Client: The target is an IS110 family transposase from Allobaculum.

Target sequence: MTIQIQKSVCAGLDVHKNNVYACVCCSVKDPKTNVDVLKLKSKKFRSNHTDLSEMCDWILEMTKKILKSQPHDPIDVYMESTGKYSTPVYNVCEEKKLIPHIVNPKHVRMITGQKTDQKDAAWIAELGINGLLRESYIPERRI

Starting minibinder: QDEEEEKYIYLFTPEQLILSEEQIKKLLNGEEVEVDGLKLRFIFFNKESKKVFLEVKDPSERLFQ

In silico complex, binder last:
């Protein structure tokens, strides 16, 4: 296991036209068993700018509540491309100093072996915190 | 007020989890299995990290308080 596979926190978003389902996922150790445990909290938000800003604040707040004083990197936020609906969400995440990523739905399907009922925000966060997601194609020519 | 949902996933390595063949069959068939008071449901096996993702449906709230 390498360091880049193991994150303390990330978020997954399931973006729709009028709503975004958000899941923040934090990794802690069970003190009794020393097993890694993911704590996931999910909430639904509307897609307008005010409520998207509230969503980002909620991600930050839940991270603080779960990790408390544990240091963590800036929070990576993963979402599948949904055409035009993901762009406003991406932009608000950047405004709130979160690190948004657009991921390829086909790659998510390949990881899960094609037959999972887990294609929601929680599943995306679970994959993201374990370093299993890659961003969609990004041209090298762009600055 | 309470639209928030919680989910807990244990990430076991093979050394941390000892299951009978019957328990493994149940888990892979999507059935819930109880081990040491934890109700487990299979989610995913990560071949790269060798970890088994098991959702705990009713975790001891005392683990996370």
């Amino acid at each position: 296991m390498t360091i880049q596979i193991q994150k303390s926190v990330c978020a997954g978003l399931d973006v729709h036209k009028n709503n975004v389902y958000a899941c923040v996922c934090c990794s802690v150790k069970d003190p009794k068993t020393n097993v890694d445990v993911l704590k996931l909290k999910s909430k639904k938000f509307r897609s307008n700018h005010t409520d998207l800003s509230e969503m980002c604040d909620w991600i930050l707040e839940m991270t603080k509540k779960i990790l408390k004083s544990q240091p963590h990197d800036p929070i990576d936020v993963y979402m599948e491309s949904t055409g035009k609906y993901s762009t406003p969400v991406y932009n608000v995440c950047e405004e709130k100093k979160l690190i948004p990523h657009i991921v390829n739905p086909k790659h998510v399907r390949m990881i899960t072996g094609q037959k999972t009922d887990q294609k929601d925000a929680a599943w995306i966060a679970e994959l993201g915190i374990n370093g299993l997601l890659r961003e969609s194609y990004i041209p090298e020519r762009r600055i | 007020q309470d639209e928030e949902e919680e989910k807990y996933i244990y990430l076991f390595t093979p050394e941390q989890l000892i299951l009978s063949e019957e328990q493994i069959k149940k888990l892979l068939n999507g059935e819930e299995v109880e081990v040491d008071g934890l109700k487990l449901r299979f989610i995913f096996f990560n071949k790269e990290s060798k970890k088994v993702f098991l959702e705990v449906k009713d975790p001891s709230e005392r683990l996370f308080q």

Consultant: All structures and binding changes discussed here are computed predictions, not laboratory measurements.

Client: The first trial is E5K with I43F. Binder E5 pairs its backbone with target S42, and binder I43 rests on target W123. Do these changes improve, impair or maintain binding?

Consultant: They likely impair it severely. The variant has no reliable predicted placement on the target. Phenylalanine may be too bulky beside W123, though the charge reversal at position 5 could equally be responsible.

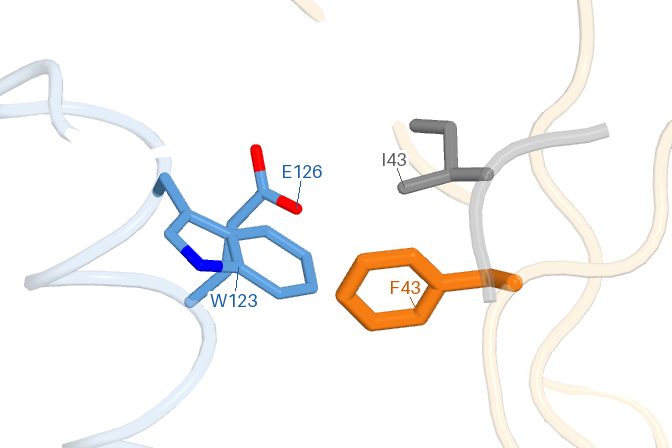
I43F beside target W123 and E126, with the old side chain gray, the new one orange and target residues blue. These views use one predicted model apiece and draw its polar contacts as dashes; the text follows the consensus of the predictions, so the two can differ.

Client: Binder Y8 lies against target K39, while binder L11 touches target D36 and L38 and shares a backbone hydrogen bond with that aspartate. How's binding affected by Y8L with L11H?

Consultant: Very negatively, in the prediction. No dependable complex emerges. Losing the ring against the lysine or fitting histidine into leucine's place might disturb this binder strand.

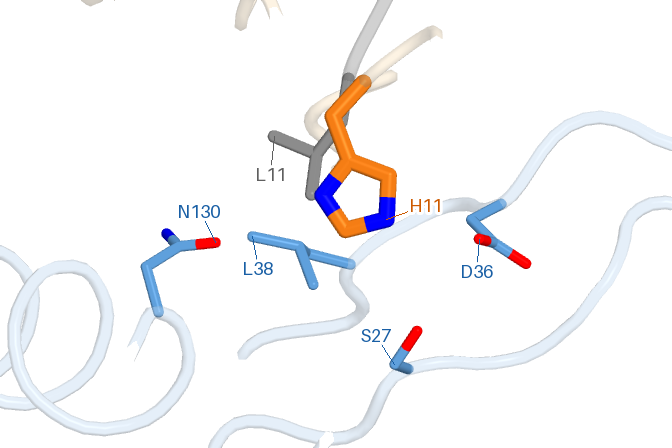
L11H with target S27, D36, L38 and N130.

Client: Binder Y10 hydrogen-bonds to target D30 and covers target V35 and V37; binder Q16 also meets V35. Does Y10M with Q16Y raise, lower or preserve binding?

Consultant: It lowers predicted binding sharply, leaving the binder's position uncertain. Methionine lacks tyrosine's ring and hydroxyl, a plausible cost, but Q16Y alters the same patch.

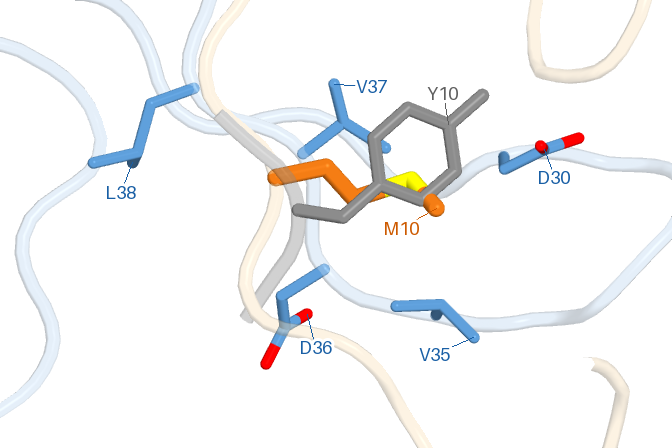
Y10M, overlaid on the parent's pose, near target D30, V35 and V37.

Client: Back to binder E5, paired with target S42, and binder I43, on target W123. Which direction does binding move with E5V and I43K?

Consultant: Upward, by prediction, and this becomes the parent sequence. Binder V5 keeps the backbone bond, while binder K43 stays against W123 and adds a salt bridge to target E126. Lysine seems suited here, offering a hydrocarbon stem to the ring and a positive tip to the acid. Valine's preference for strands may also contribute.

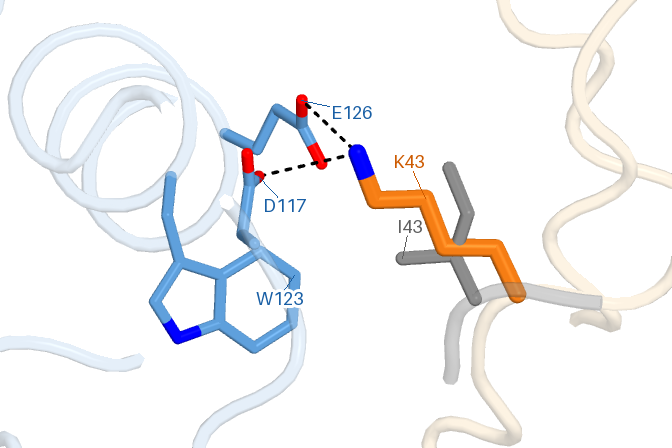
I43K with target D117, W123 and E126.

Client: In this parent, binder E3 grazes target S42 and K43, and binder F64 nestles among target D30, P31, V37 and K39. Is E3Y with F64Y a gain-of-affinity pair?

Consultant: No, it greatly reduces predicted affinity. Binder Y3 only brushes S42, and binder Y64 retains just a faint contact with D30. The added hydroxyl may drive the ring from its niche, although E3Y could share the blame.

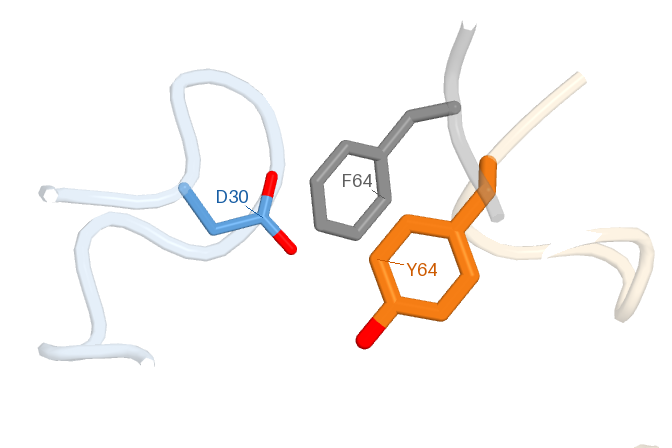
F64Y near target D30, with the old binder overlaid on the new pose.

Client: Binder L63 hardly reaches target K39, next to the well-packed binder F64. Say whether L63W with F64H hurts or helps.

Consultant: It hurts modelled binding badly, and no trustworthy arrangement is found. Histidine may be too polar to replace phenylalanine, or tryptophan may crowd the binder's tail.

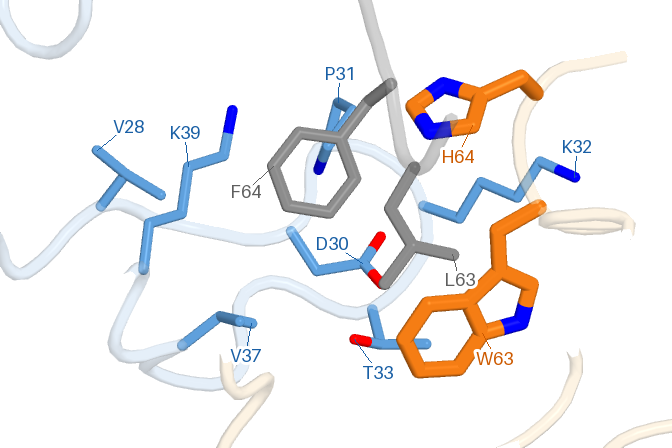
L63W and F64H, overlaid on the parent's pose, near target D30, P31, V37 and K39.

Client: Binder E4 leans on target W58 and hydrogen-bonds to it, and binder Q16 touches target V35. Estimate whether E4Y with Q16E improves, impairs or maintains binding.

Consultant: It likely impairs it greatly. The binder has no convincing placement. Tyrosine might be too large beside W58, or a new charge might be unwelcome against the nonpolar V35.

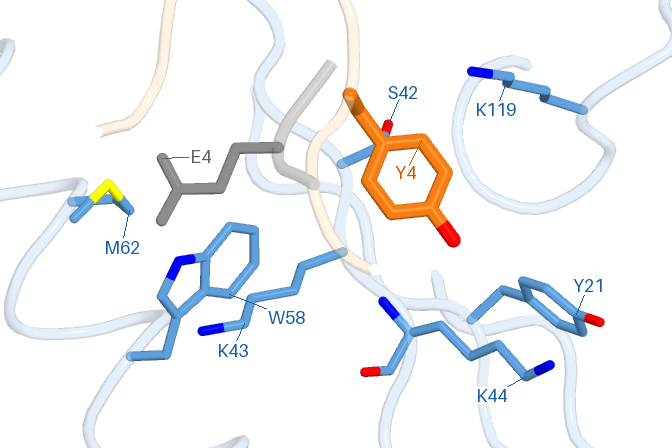
E4Y, superimposed on the parent's pose, near target K43 and W58.

Client: Binder F12 and Q16 both sit against target V35. How's binding affected by F12W with Q16R?

Consultant: Negatively, with a large predicted loss. The complex is too uncertain to read contacts from. Both replacements are bigger, so crowding around V35 is one possibility.

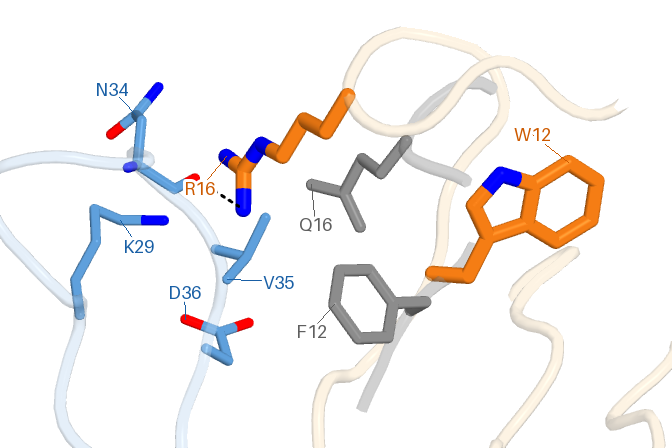
F12W and Q16R with target N34, V35 and D36.

Client: Binder Y10 bonds to target D30 and contacts target V35 and V37, whereas binder Q65 has no steady partner. Indicate whether Y10F with Q65M raises, lowers or preserves binding.

Consultant: It lowers expected binding steeply, with no clear docking position. Phenylalanine removes only the hydroxyl, which suggests that the bond to D30 matters, though an effect of Q65M cannot be excluded.

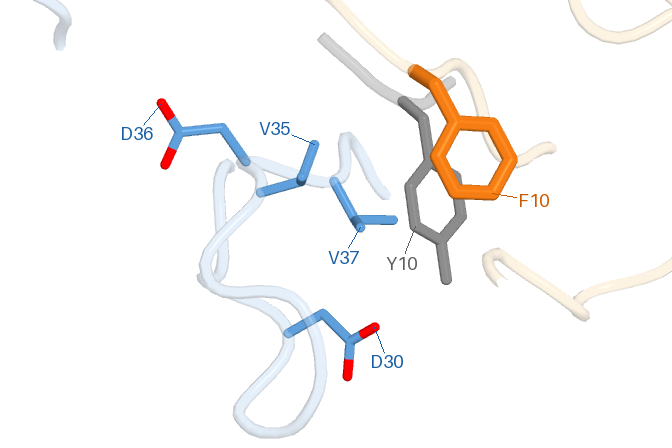
Y10F with target D30, V35 and V37.

Client: Binder N46 rests against target L132, which binder E48 just skims. Which direction does binding move with N46D and E48K?

Consultant: Far downward, in the prediction. No credible bound arrangement remains. Placing a charged aspartate against leucine could be costly, as could the charge reversal in the adjoining binder loop.

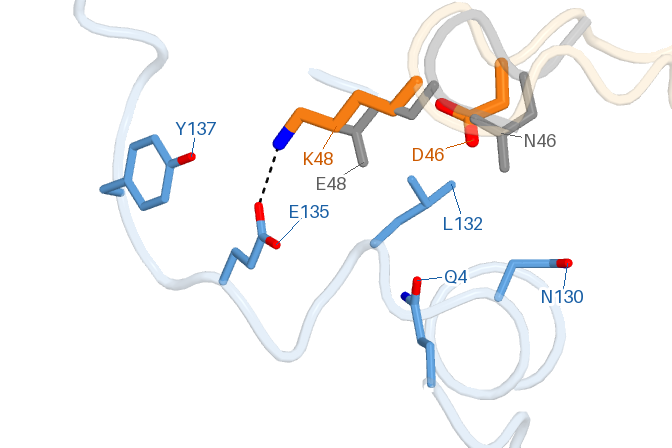
N46D and E48K near target N130, L132 and E135.

Client: Binder D2 lies against target K44, and binder E4 touches and hydrogen-bonds to target W58. Is D2G with E4V a gain-of-affinity pair?

Consultant: Yes, predicted affinity improves, and both changes join the parent sequence. Binder G2 forms a backbone-to-backbone hydrogen bond with target K44, and binder V4 fits against target K41 and W58, although binder E6 loses its packing against K41. Glycine's flexibility may let the strand pairing extend, while valine may offer W58 a compact nonpolar partner. Their contributions cannot be separated.

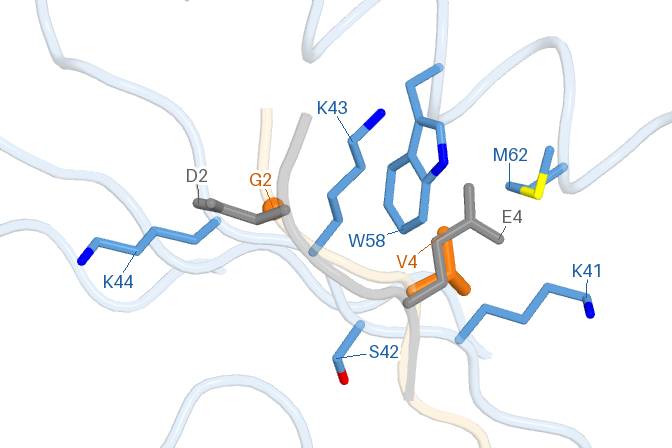
D2G and E4V with target K41, K44 and W58.

Client: Binder V4 now contacts target K41 and W58, and binder Q16 still meets target V35. Does V4S with Q16V hurt or help?

Consultant: It hurts predicted binding heavily, and the binder's placement becomes unreliable. Serine probably offers too little nonpolar surface to W58, but the shorter, branched residue at position 16 may matter too.

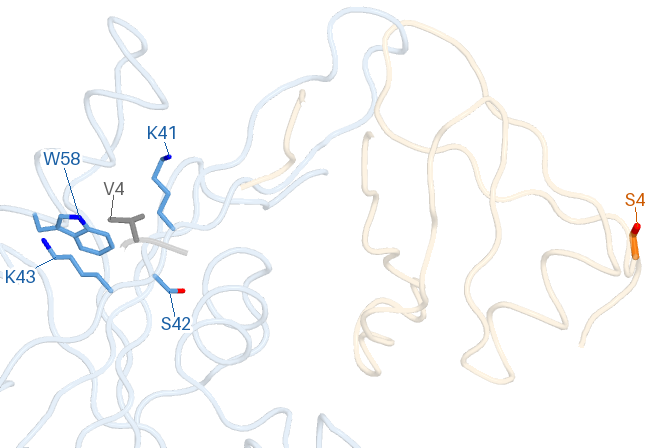
V4S, overlaid on the parent's pose, near target K41 and W58.

Client: Binder L11 pairs its backbone with target D36 and touches both it and target L38. Binder R62 has no lasting contact. Estimate whether L11S with R62Y improves, impairs or maintains binding.

Consultant: It likely improves it, and the parent sequence takes both changes. Binder S11 keeps its backbone bond and contact with target D36 but leaves target L38, which binder F53 now touches. Binder Y62 hydrogen-bonds to target D30 and lies on target V37. Binder F64 trades its packing against target V37 and K39 for contact with target K32 and a backbone hydrogen bond to K39, while binder Q16 eases off target V35.

The new tyrosine contacts plausibly drive the gain, with serine preserving the strand pairing, but neither change appears alone.

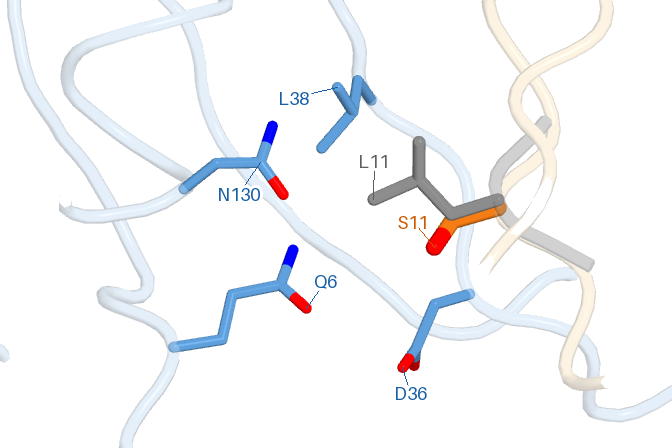
L11S with target Q6, D36, L38 and N130.

Client: Binder K7 lies on target L40, pairs with its backbone and forms a salt bridge with target E126. Binder K26, in a helix, has no steady target contact. How's binding affected by K7R with K26M?

Consultant: Very negatively, as modelled. Binder R7 keeps the backbone bond and salt bridge but loses the packing against L40, and binder M26 gains no partner. Binder F64 also leaves target D30, P31 and K32. Charge alone may be insufficient at position 7, though K26M could act indirectly.

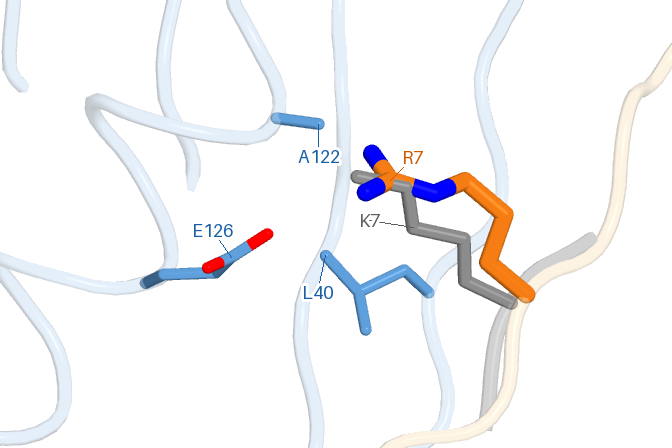
K7R with target L40, A122 and E126.

Client: Binder Y10 still engages target D30, V35 and V37, while the binder's own L38 has no regular target contact. Does Y10M with L38A raise, lower or preserve binding?

Consultant: It lowers computed binding greatly. Binder M10 keeps only V35. Binder Y62 loses its bond to D30, binder K43 leaves target W123, and binder F64 leaves target K32, although binder Q16 gains a bond to the backbone of target N34. Y10 appears to support this patch, but L38A might also loosen the binder's fold.

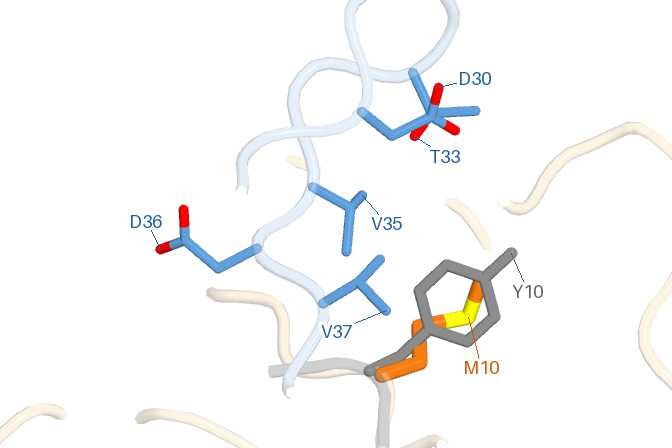
Y10M with target D30, V35 and V37.

Client: The binder's own D36, in a loop, brushes target K32 and T33, and binder K51 hydrogen-bonds to target Q6. Is D36P with K51I a gain-of-affinity pair?

Consultant: No, expected affinity falls a long way, with no well-defined complex. Isoleucine cannot supply lysine's side-chain hydrogen bond, and proline may distort the loop; either could explain the loss.

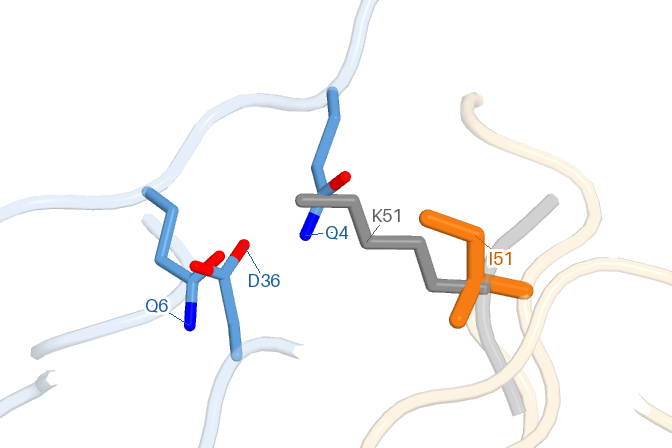
K51I with target Q4, Q6 and D36.

Client: Binder E3 only grazes target S42 and K43, as binder Q16 now does target N34 and V35. Say whether E3S with Q16E hurts or helps.

Consultant: It hurts, by a wide predicted margin. Binder S3 still skims S42, and binder E16 keeps the same faint contacts. Elsewhere, binder Y62 loses its bond to target D30, and binder F44 gains contact with target N130. The contacts at the changed positions do not explain so large a drop.

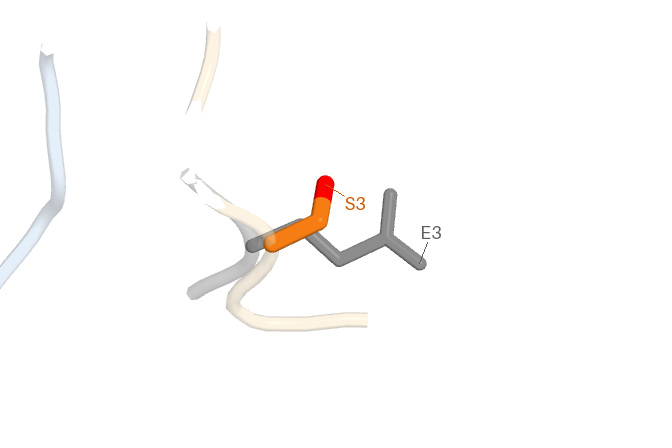
E3S, with no target residue close enough to be drawn.

Client: Binder Y10 bonds to target D30 and covers target V35 and V37. Binder F64 lies along target D30, P31 and K32, with a backbone hydrogen bond to target K39. Which direction does binding move with Y10V and F64I?

Consultant: Steeply downward, by prediction, and the binder's location is unresolved. These smaller, branched side chains probably cannot cover what the rings do, and valine has no hydroxyl for D30.

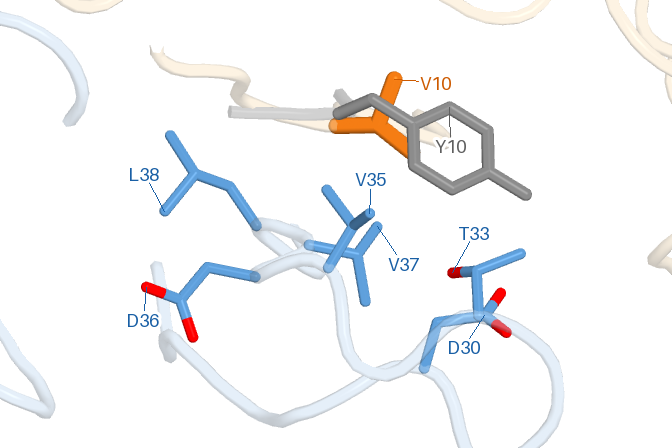
Y10V, overlaid on the parent's pose, near target D30, V35 and V37.

Client: Which design comes out best overall?

Consultant: The parent sequence carrying D2G, E4V, E5V, L11S, I43K and R62Y. It is predicted to bind far better than the starting design, and its modelled interface is confident.

Final sequence: QGEVVEKYIYSFTPEQLILSEEQIKKLLNGEEVEVDGLKLRFKFFNKESKKVFLEVKDPSEYLFQ

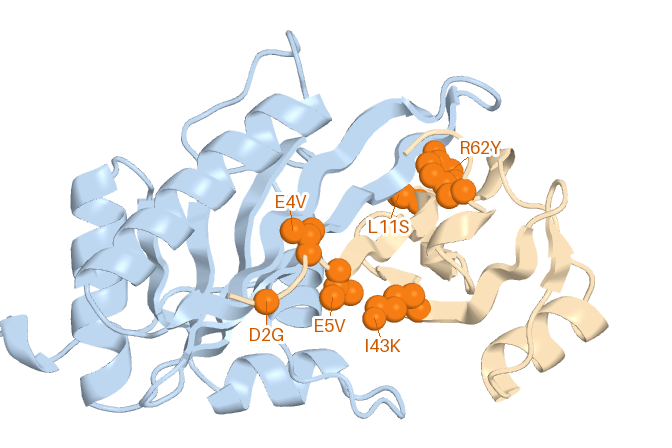
The final complex, with the target pale blue, the binder pale orange and side chains that differ from the start as orange spheres.

Client: What does this target want from a binder?

Consultant: The predictions favor a strand laid alongside the target's own, with binder V5, K7, I9 and S11 pairing their backbones with target S42, L40, L38 and D36. Ahead of that strand, they favor a flexible glycine at binder position 2 and a compact nonpolar residue at position 4, against target W58. Position 11 can be as small as serine.

Around target D30 and the neighboring V35 and V37, they favor aromatic rings: binder Y10 and Y62, whose hydroxyls can bond to D30, along with binder F12 and F64. At the target helix bearing W123 and E126, they favor lysines at binder positions 7 and 43, each combining a salt bridge with packing.

They argue against replacing binder Y10 or F64, even with close relatives, and suggest caution with arginine at 7, tyrosine or serine at 4, histidine at 11 and phenylalanine at 43. Every variant altering binder E3 or Q16 also fares much worse, so light contact may not mean a position is free to change. Because all changes come in pairs, these preferences remain inferences. The best-supported course is to keep the backbone pairing and choose side chains that supply both packing and a matching polar group.